Designing a minibinder against a Shewanella CIA30 family protein

A loop phenylalanine, preceded by two glycines, is the landmark of this site on the target, a CIA30 family protein from Shewanella. The binder is a helical protein of 73 residues. All structures and binding effects here are computed predictions, not measurements.

Target sequence: MEPIDLLKQDHFGRWSIINDGVMGGLSWSQIAEQTSKDESYNLQFSGKVSLENNGGFASTTRPITDEDRQTLAKHKATKIVLTTQGDGQQYQLRLKTENGAITYKTLFHTQKDKVQHWLFSPQEFIETFRGQEFPNSDKPNFANLSDIGFLISNKQPGPFQLQILSLAIR

Starting binder: DVRQRYKELRSAFDQGKLSFEAFLRLLRAILREGSSEFIESIREEGGLDISKLLTPEEMRRFEEAIEEALRSQ

That landmark, target Phe57, starts out against binder Ser11, Ala12, Gln15 and Lys17. On the binder's first helix, Glu8 hydrogen-bonds to the backbone of target Asn19 and Val22, while Asp14 forms a salt bridge with target Lys96 and backbone hydrogen bonds with target Arg130 and Gly131. Each step alters the current lead, initially the starting binder. Residues belong to the binder unless marked as the target's.

1. In which direction does Asp14Glu + Asp49Tyr push predicted binding? Sharply downward. Asp14 pairs with target Lys96, and Asp49, in helix 3, rests on target Ala101. The variant cannot be placed reliably on the target, so there are no new contacts to explain the drop.

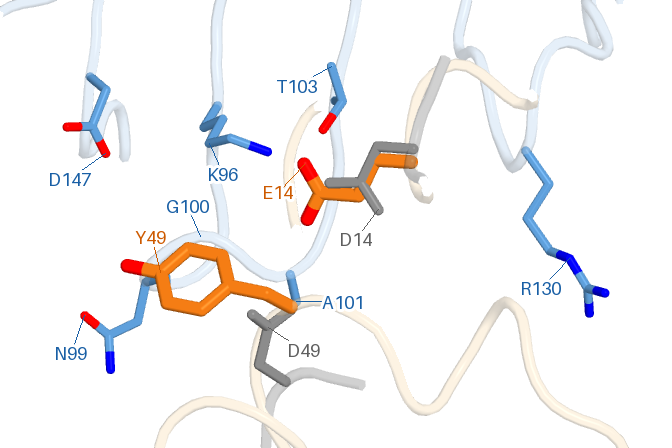
Asp14Glu + Asp49Tyr overlaid on the earlier pose near target Lys96 and Ala101, with old side chains gray, new ones orange and target residues blue. These views use one predicted model apiece and draw its polar contacts as dashes; the text goes by what most predictions agree on, which may be fewer bonds.

2. May I ask whether Lys17Trp + Leu53Met + Glu58Tyr reduces the binder's hold? Yes, the predicted hold is greatly reduced. The substitutions replace residues touching target Phe57, Phe129 and Arg130 respectively, and no dependable pose emerges. Tryptophan's bulk or the loss of Glu58's salt bridge could be responsible.

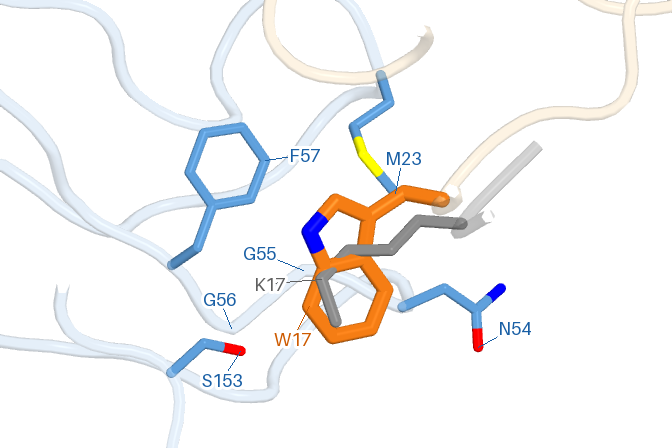
Lys17Trp overlaid on the earlier pose near target Met23 and Phe57.

3. True or false: Lys17Phe + Asp49Tyr binds less tightly than the current lead? False; it is predicted to bind more tightly and becomes the current lead. Loop residue 17 gives up a hydrogen bond to target Ser153 but now covers target Gly55 and Gly56 as well as Met23 and Phe57. Glycines leave backbone exposed, which plausibly suits a flat ring. Tyr49 adds target Gly100, and Leu26 reaches target Met23. Since Tyr49 is tolerated here, suspicion for step 1 falls on Glu14.

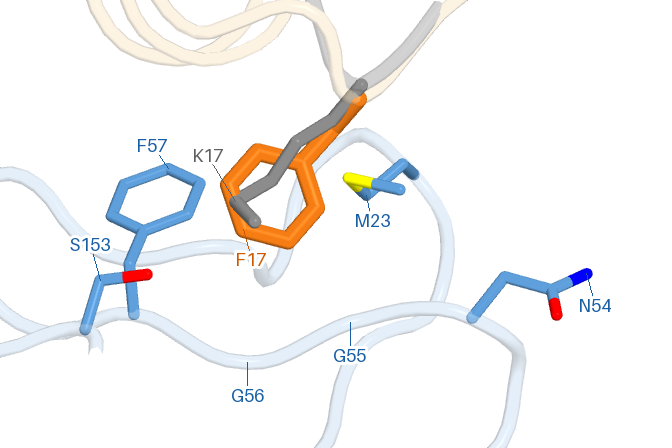
Lys17Phe beside target Met23, Gly55, Gly56 and Phe57.

4. Could Arg5Val + Phe17Asn give a tighter hold? No, a much looser one is predicted. Asn17 keeps only target Met23 from the ring's contacts, and position 5 in helix 1 no longer grazes target Val22. Glu8 also loses target Asn19, so the damage may extend beyond the loop.

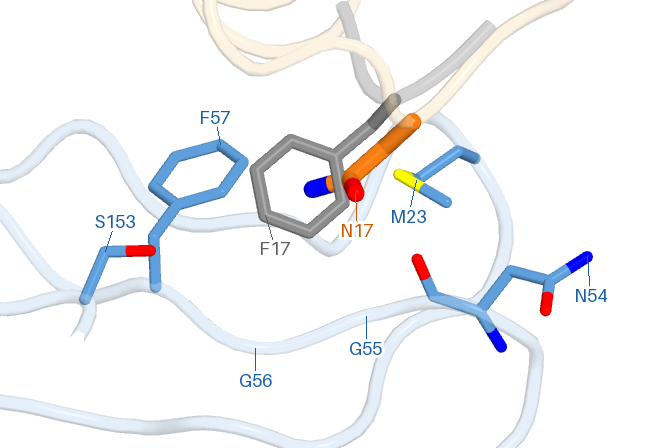
Phe17Asn near target Met23 and Phe57.

5. Which way does Glu8Ile + Tyr49Trp move binding? Far downward, by prediction. Ile8 still lies against target Ile18 and Val22, but a hydrocarbon side chain cannot replace glutamate's hydrogen bonds to the target backbone. Trp49 trades target Gly100 for Phe129. The lost bonds are a likely cause, though neither substitution is tested alone.

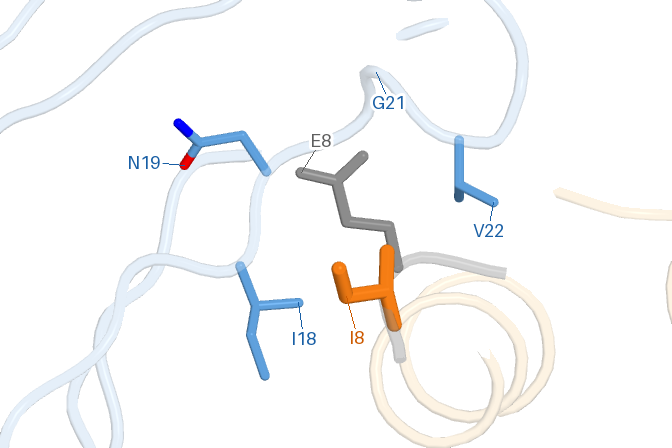
Glu8Ile beside target Ile18, Asn19 and Val22.

6. Does Lys7Val + Gly16Asn weaken the binder's grip? Yes, the modelled grip is weaker. Asn16, in the loop, gains hydrogen bonds to target Ala101, Thr103, Arg130 and Gly131, but the binder shifts. Val7 loses target Ile18, while Gln4 and Glu8 lose their bonds to target Ile17 and Asn19. Gains at one end of helix 1 seem to be outweighed at the other.

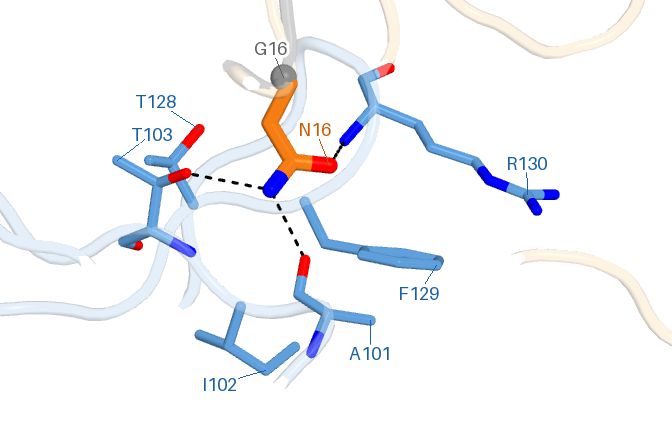
Gly16Asn near target Ala101, Thr103 and Arg130, with the old binder overlaid on the new pose.

7. True or false: Phe13Leu + Asp14Glu + Glu58Ala binds less tightly than the current lead? True, predicted binding is weaker. Leu13 stays against target Arg130, and Glu14 adds a salt bridge to target Arg94. However, Ala58 in helix 4 gives up the bridge to target Arg130. That loss, or a poorer fit of the longer Glu14, may outweigh the extra charge pair.

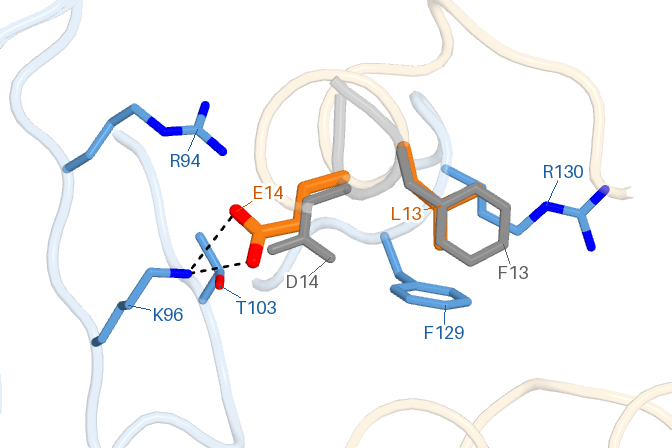
Asp14Glu + Phe13Leu near target Arg94, Lys96 and Arg130.

8. Could Phe13Val + Gln15Met + Leu53Ile tighten the hold? No, the computed hold loosens. Met15 keeps glutamine's partners, target Phe57 and Leu151, and Ile53 in helix 3 adds contact with target Arg130. The short Val13 scarcely reaches that arginine, however. Valine and isoleucine also branch near the backbone, which may suit these helices poorly.

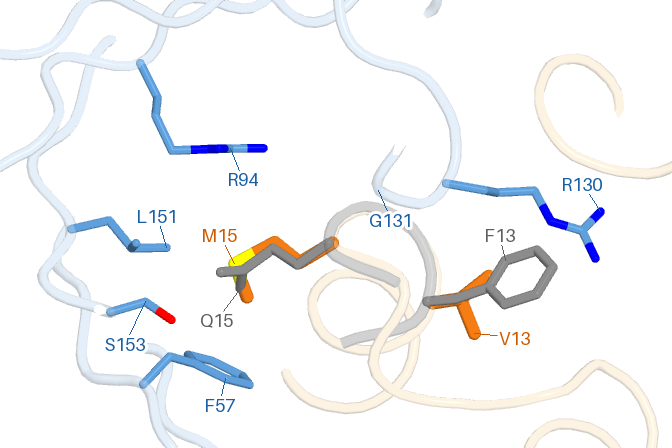
Gln15Met + Phe13Val near target Phe57, Arg130 and Leu151.

9. In which direction does Lys7Arg + Phe13Leu + Gln15Leu push predicted binding? Upward, and this becomes the current lead. Leu15 sits against target Phe57 and Leu151 and additionally Arg94. Leu13 keeps target Arg130, while Arg7 only brushes target Ile18. A helix-friendly, nonpolar residue 15 on a largely greasy patch is a plausible explanation, although the three substitutions arrive together.

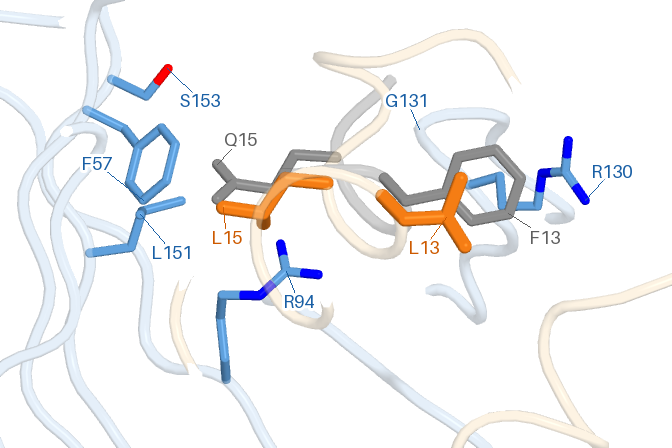
Gln15Leu + Phe13Leu near target Phe57, Arg94, Arg130 and Leu151.

10. Might Asp14Leu + Lys52Glu reduce how well the binder holds on? Yes, the predicted hold is reduced. Leu14 keeps the backbone hydrogen bonds but cannot pair with target Lys96. In helix 3, residue 52 leaves target Ala101 and puts a negative charge near target Glu98. Both changes look electrostatically unfavorable.

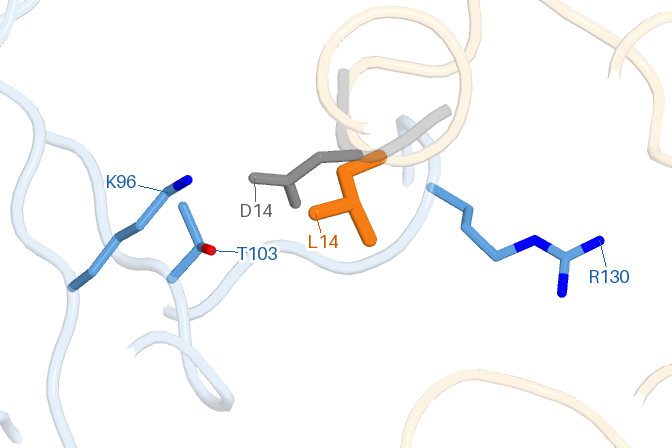
Asp14Leu beside target Lys96, Thr103 and Arg130.

11. True or false: Ala12Tyr + Leu48Asn binds less tightly than the current lead? True, and by a large predicted margin. Ala12 touches only target Phe57, whereas tyrosine also reaches target Asp20, Val22, Met23 and Asn54. Yet Glu8 loses its bond to target Asn19, suggesting that the large ring displaces helix 1. Residue 48 merely grazes target Asn99 either way.

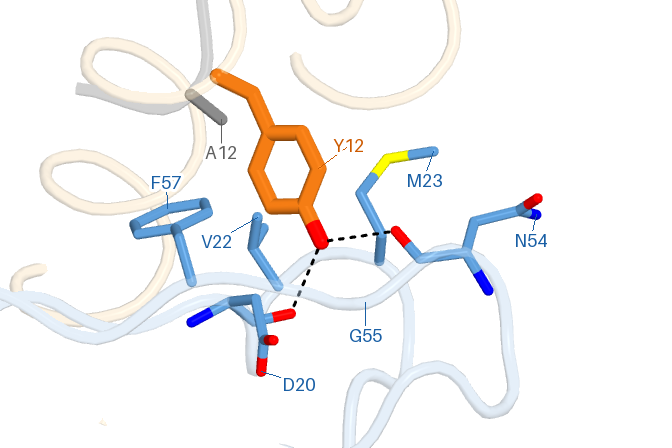
Ala12Tyr among target Asp20, Val22, Met23, Asn54 and Phe57.

12. Could Ser11Ala + Arg32Ala give a firmer hold? No, the predicted hold stays similar, and the current lead stands. Residue 11 only skims the target before and after, and residue 32 in helix 2 makes no lasting contact, so little at the interface changes.

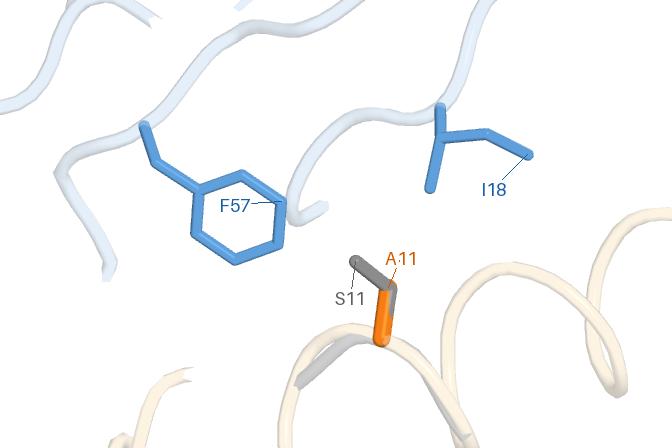
Ser11Ala near target Ile18 and Phe57.

13. Where does Thr55Ser + Ile66Val push binding? Nowhere much; the prediction stays put, and neither substitution is kept. Both are conservative trims, in a loop and helix 4 respectively, and neither position engages the target steadily in either form.

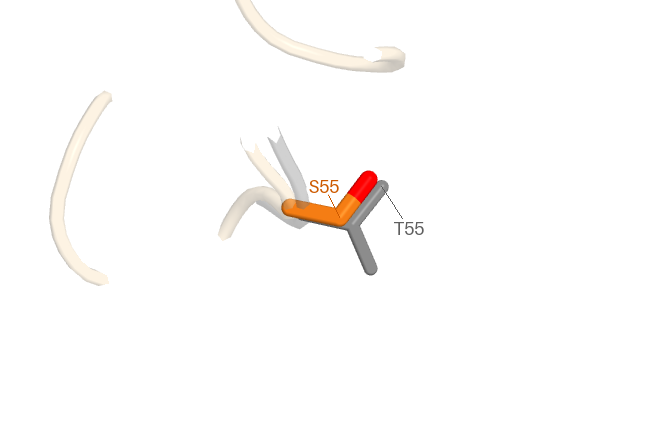
Thr55Ser, with no target residue close enough to draw.

14. Does Leu15Gln + Leu53Ile lessen the binder's hold? Yes, the modelled hold is reduced. Gln15 loses leucine's contact with target Arg94, while Ile53 adds target Phe129. This fits a preference for leucine at 15, but Ile53 also appears in step 8 and may share the blame.

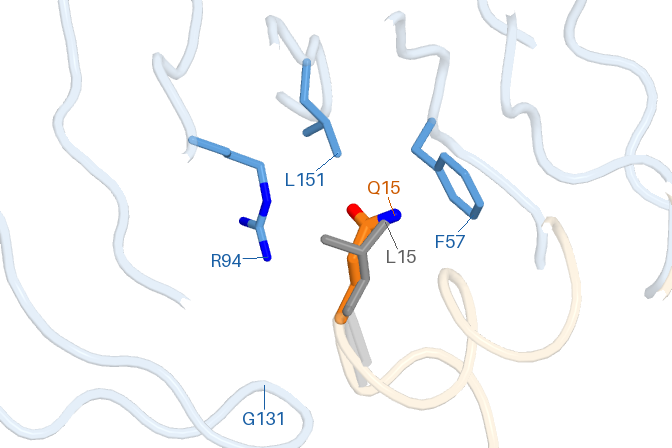
Leu15Gln beside target Phe57, Arg94 and Leu151.

15. True or false: Glu8Asp + Ala12Leu + Leu26Met binds less tightly than the current lead? True, far less tightly by prediction. Asp8 keeps the charge but, one carbon shorter, loses both hydrogen bonds to the target backbone. Leu12 spreads onto target Val22 and Met23, and Met26 in helix 2 stays on that methionine. Gln4 and Asp14 each lose a hydrogen bond too. Short reach at 8 and crowding at 12 may both contribute.

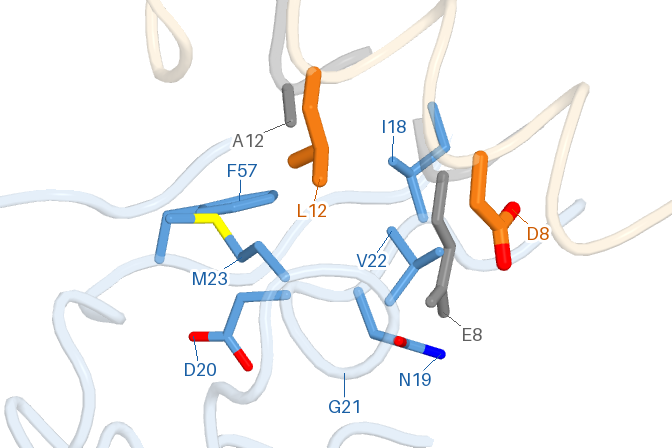
Glu8Asp + Ala12Leu near target Asn19, Val22, Met23 and Phe57.

16. Could Phe17Asn + Leu53Ser + Leu54Gln strengthen the hold? No, the predicted hold is about the same, so the current lead stays. Asn17 loses most of the ring's contacts but hydrogen-bonds to the backbone of target Asn54. Ser53 trades a bond to target Arg130 for contact with target Phe129, Gln54 makes no steady contact, and Asp14 loses its salt bridge. Asn17's new bond, absent in step 4, may compensate, but the contacts do not fully explain the tie.

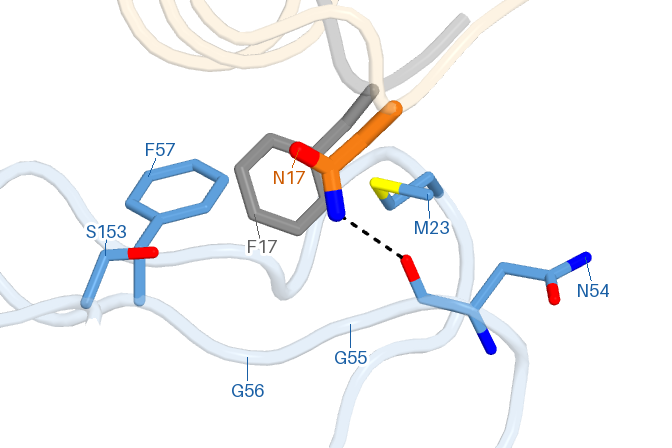
Phe17Asn near target Met23, Asn54 and Phe57.

17. Which way does Ser11Ile + Phe17Lys send predicted binding? Downward. Ile11 settles against target Ile18 and Phe57, but Lys17 leaves the two target glycines uncovered, and Glu8 loses its bond to target Asn19. Either the missing ring or the added bulk at 11 could account for it.

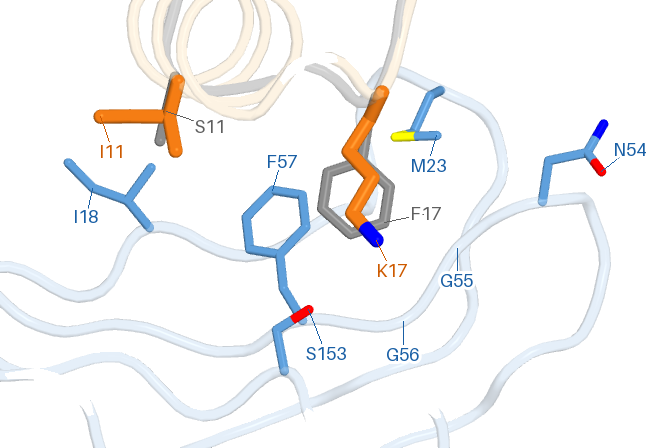
Phe17Lys + Ser11Ile near target Ile18, Met23 and Phe57.

18. May I ask whether Gly16Glu + Leu26Val + Tyr49Asn reduces the hold? Yes, the predicted hold falls steeply. In the current lead, Gly16 lies near target Arg130, Leu26 touches target Met23, and Tyr49 touches target Gly100. The variant has no trustworthy pose, so the cause is unclear, though this and step 6 hint that the loop prefers glycine.

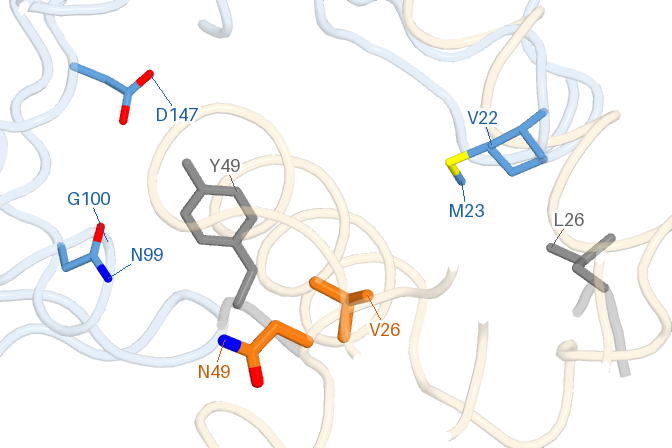
Tyr49Asn + Leu26Val overlaid on the earlier pose near target Met23 and Gly100.

The best design overall comes from step 9. It carries Lys7Arg + Phe13Leu + Gln15Leu + Lys17Phe + Asp49Tyr, has a confidently modelled interface, and is predicted to bind far better than the start.

Final binder: DVRQRYRELRSALDLGFLSFEAFLRLLRAILREGSSEFIESIREEGGLYISKLLTPEEMRRFEEAIEEALRSQ

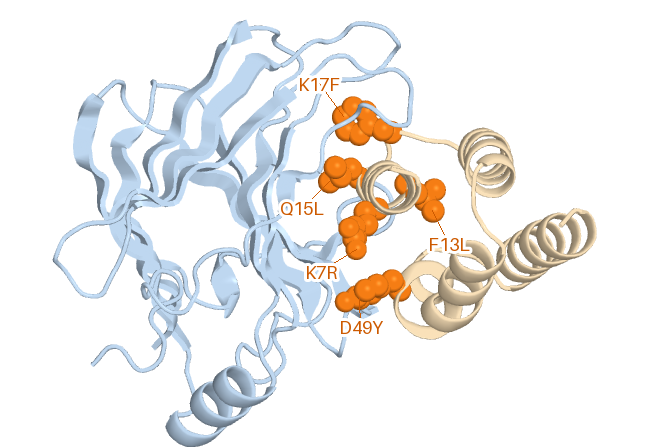
The whole final complex, with the target pale blue, the binder pale orange and side chains that differ from the start as orange spheres.

What, then, does this target want from a binder? The predictions favor nonpolar cover around target Phe57: leucine at 15, also reaching target Arg94 and Leu151, and phenylalanine at 17, lying over target Met23, Gly55 and Gly56, though asparagine serves at 17 in one combination. They favor polar anchors on either side, with Glu8 long enough to reach the target backbone and Asp14 facing target Lys96. Leu13 and Glu58 meet target Arg130, Leu26 meets target Met23, and Tyr49 meets target Gly100.

The predictions disfavor variants that enlarge Ala12 or Gly16, shorten Glu8 or make it nonpolar, replace Asp14, or put an acid beside target Glu98. Because the substitutions come in groups, each preference is an inference. Extra contacts tend not to improve predicted binding when helix 1 loses its hydrogen bonds to the target backbone in exchange.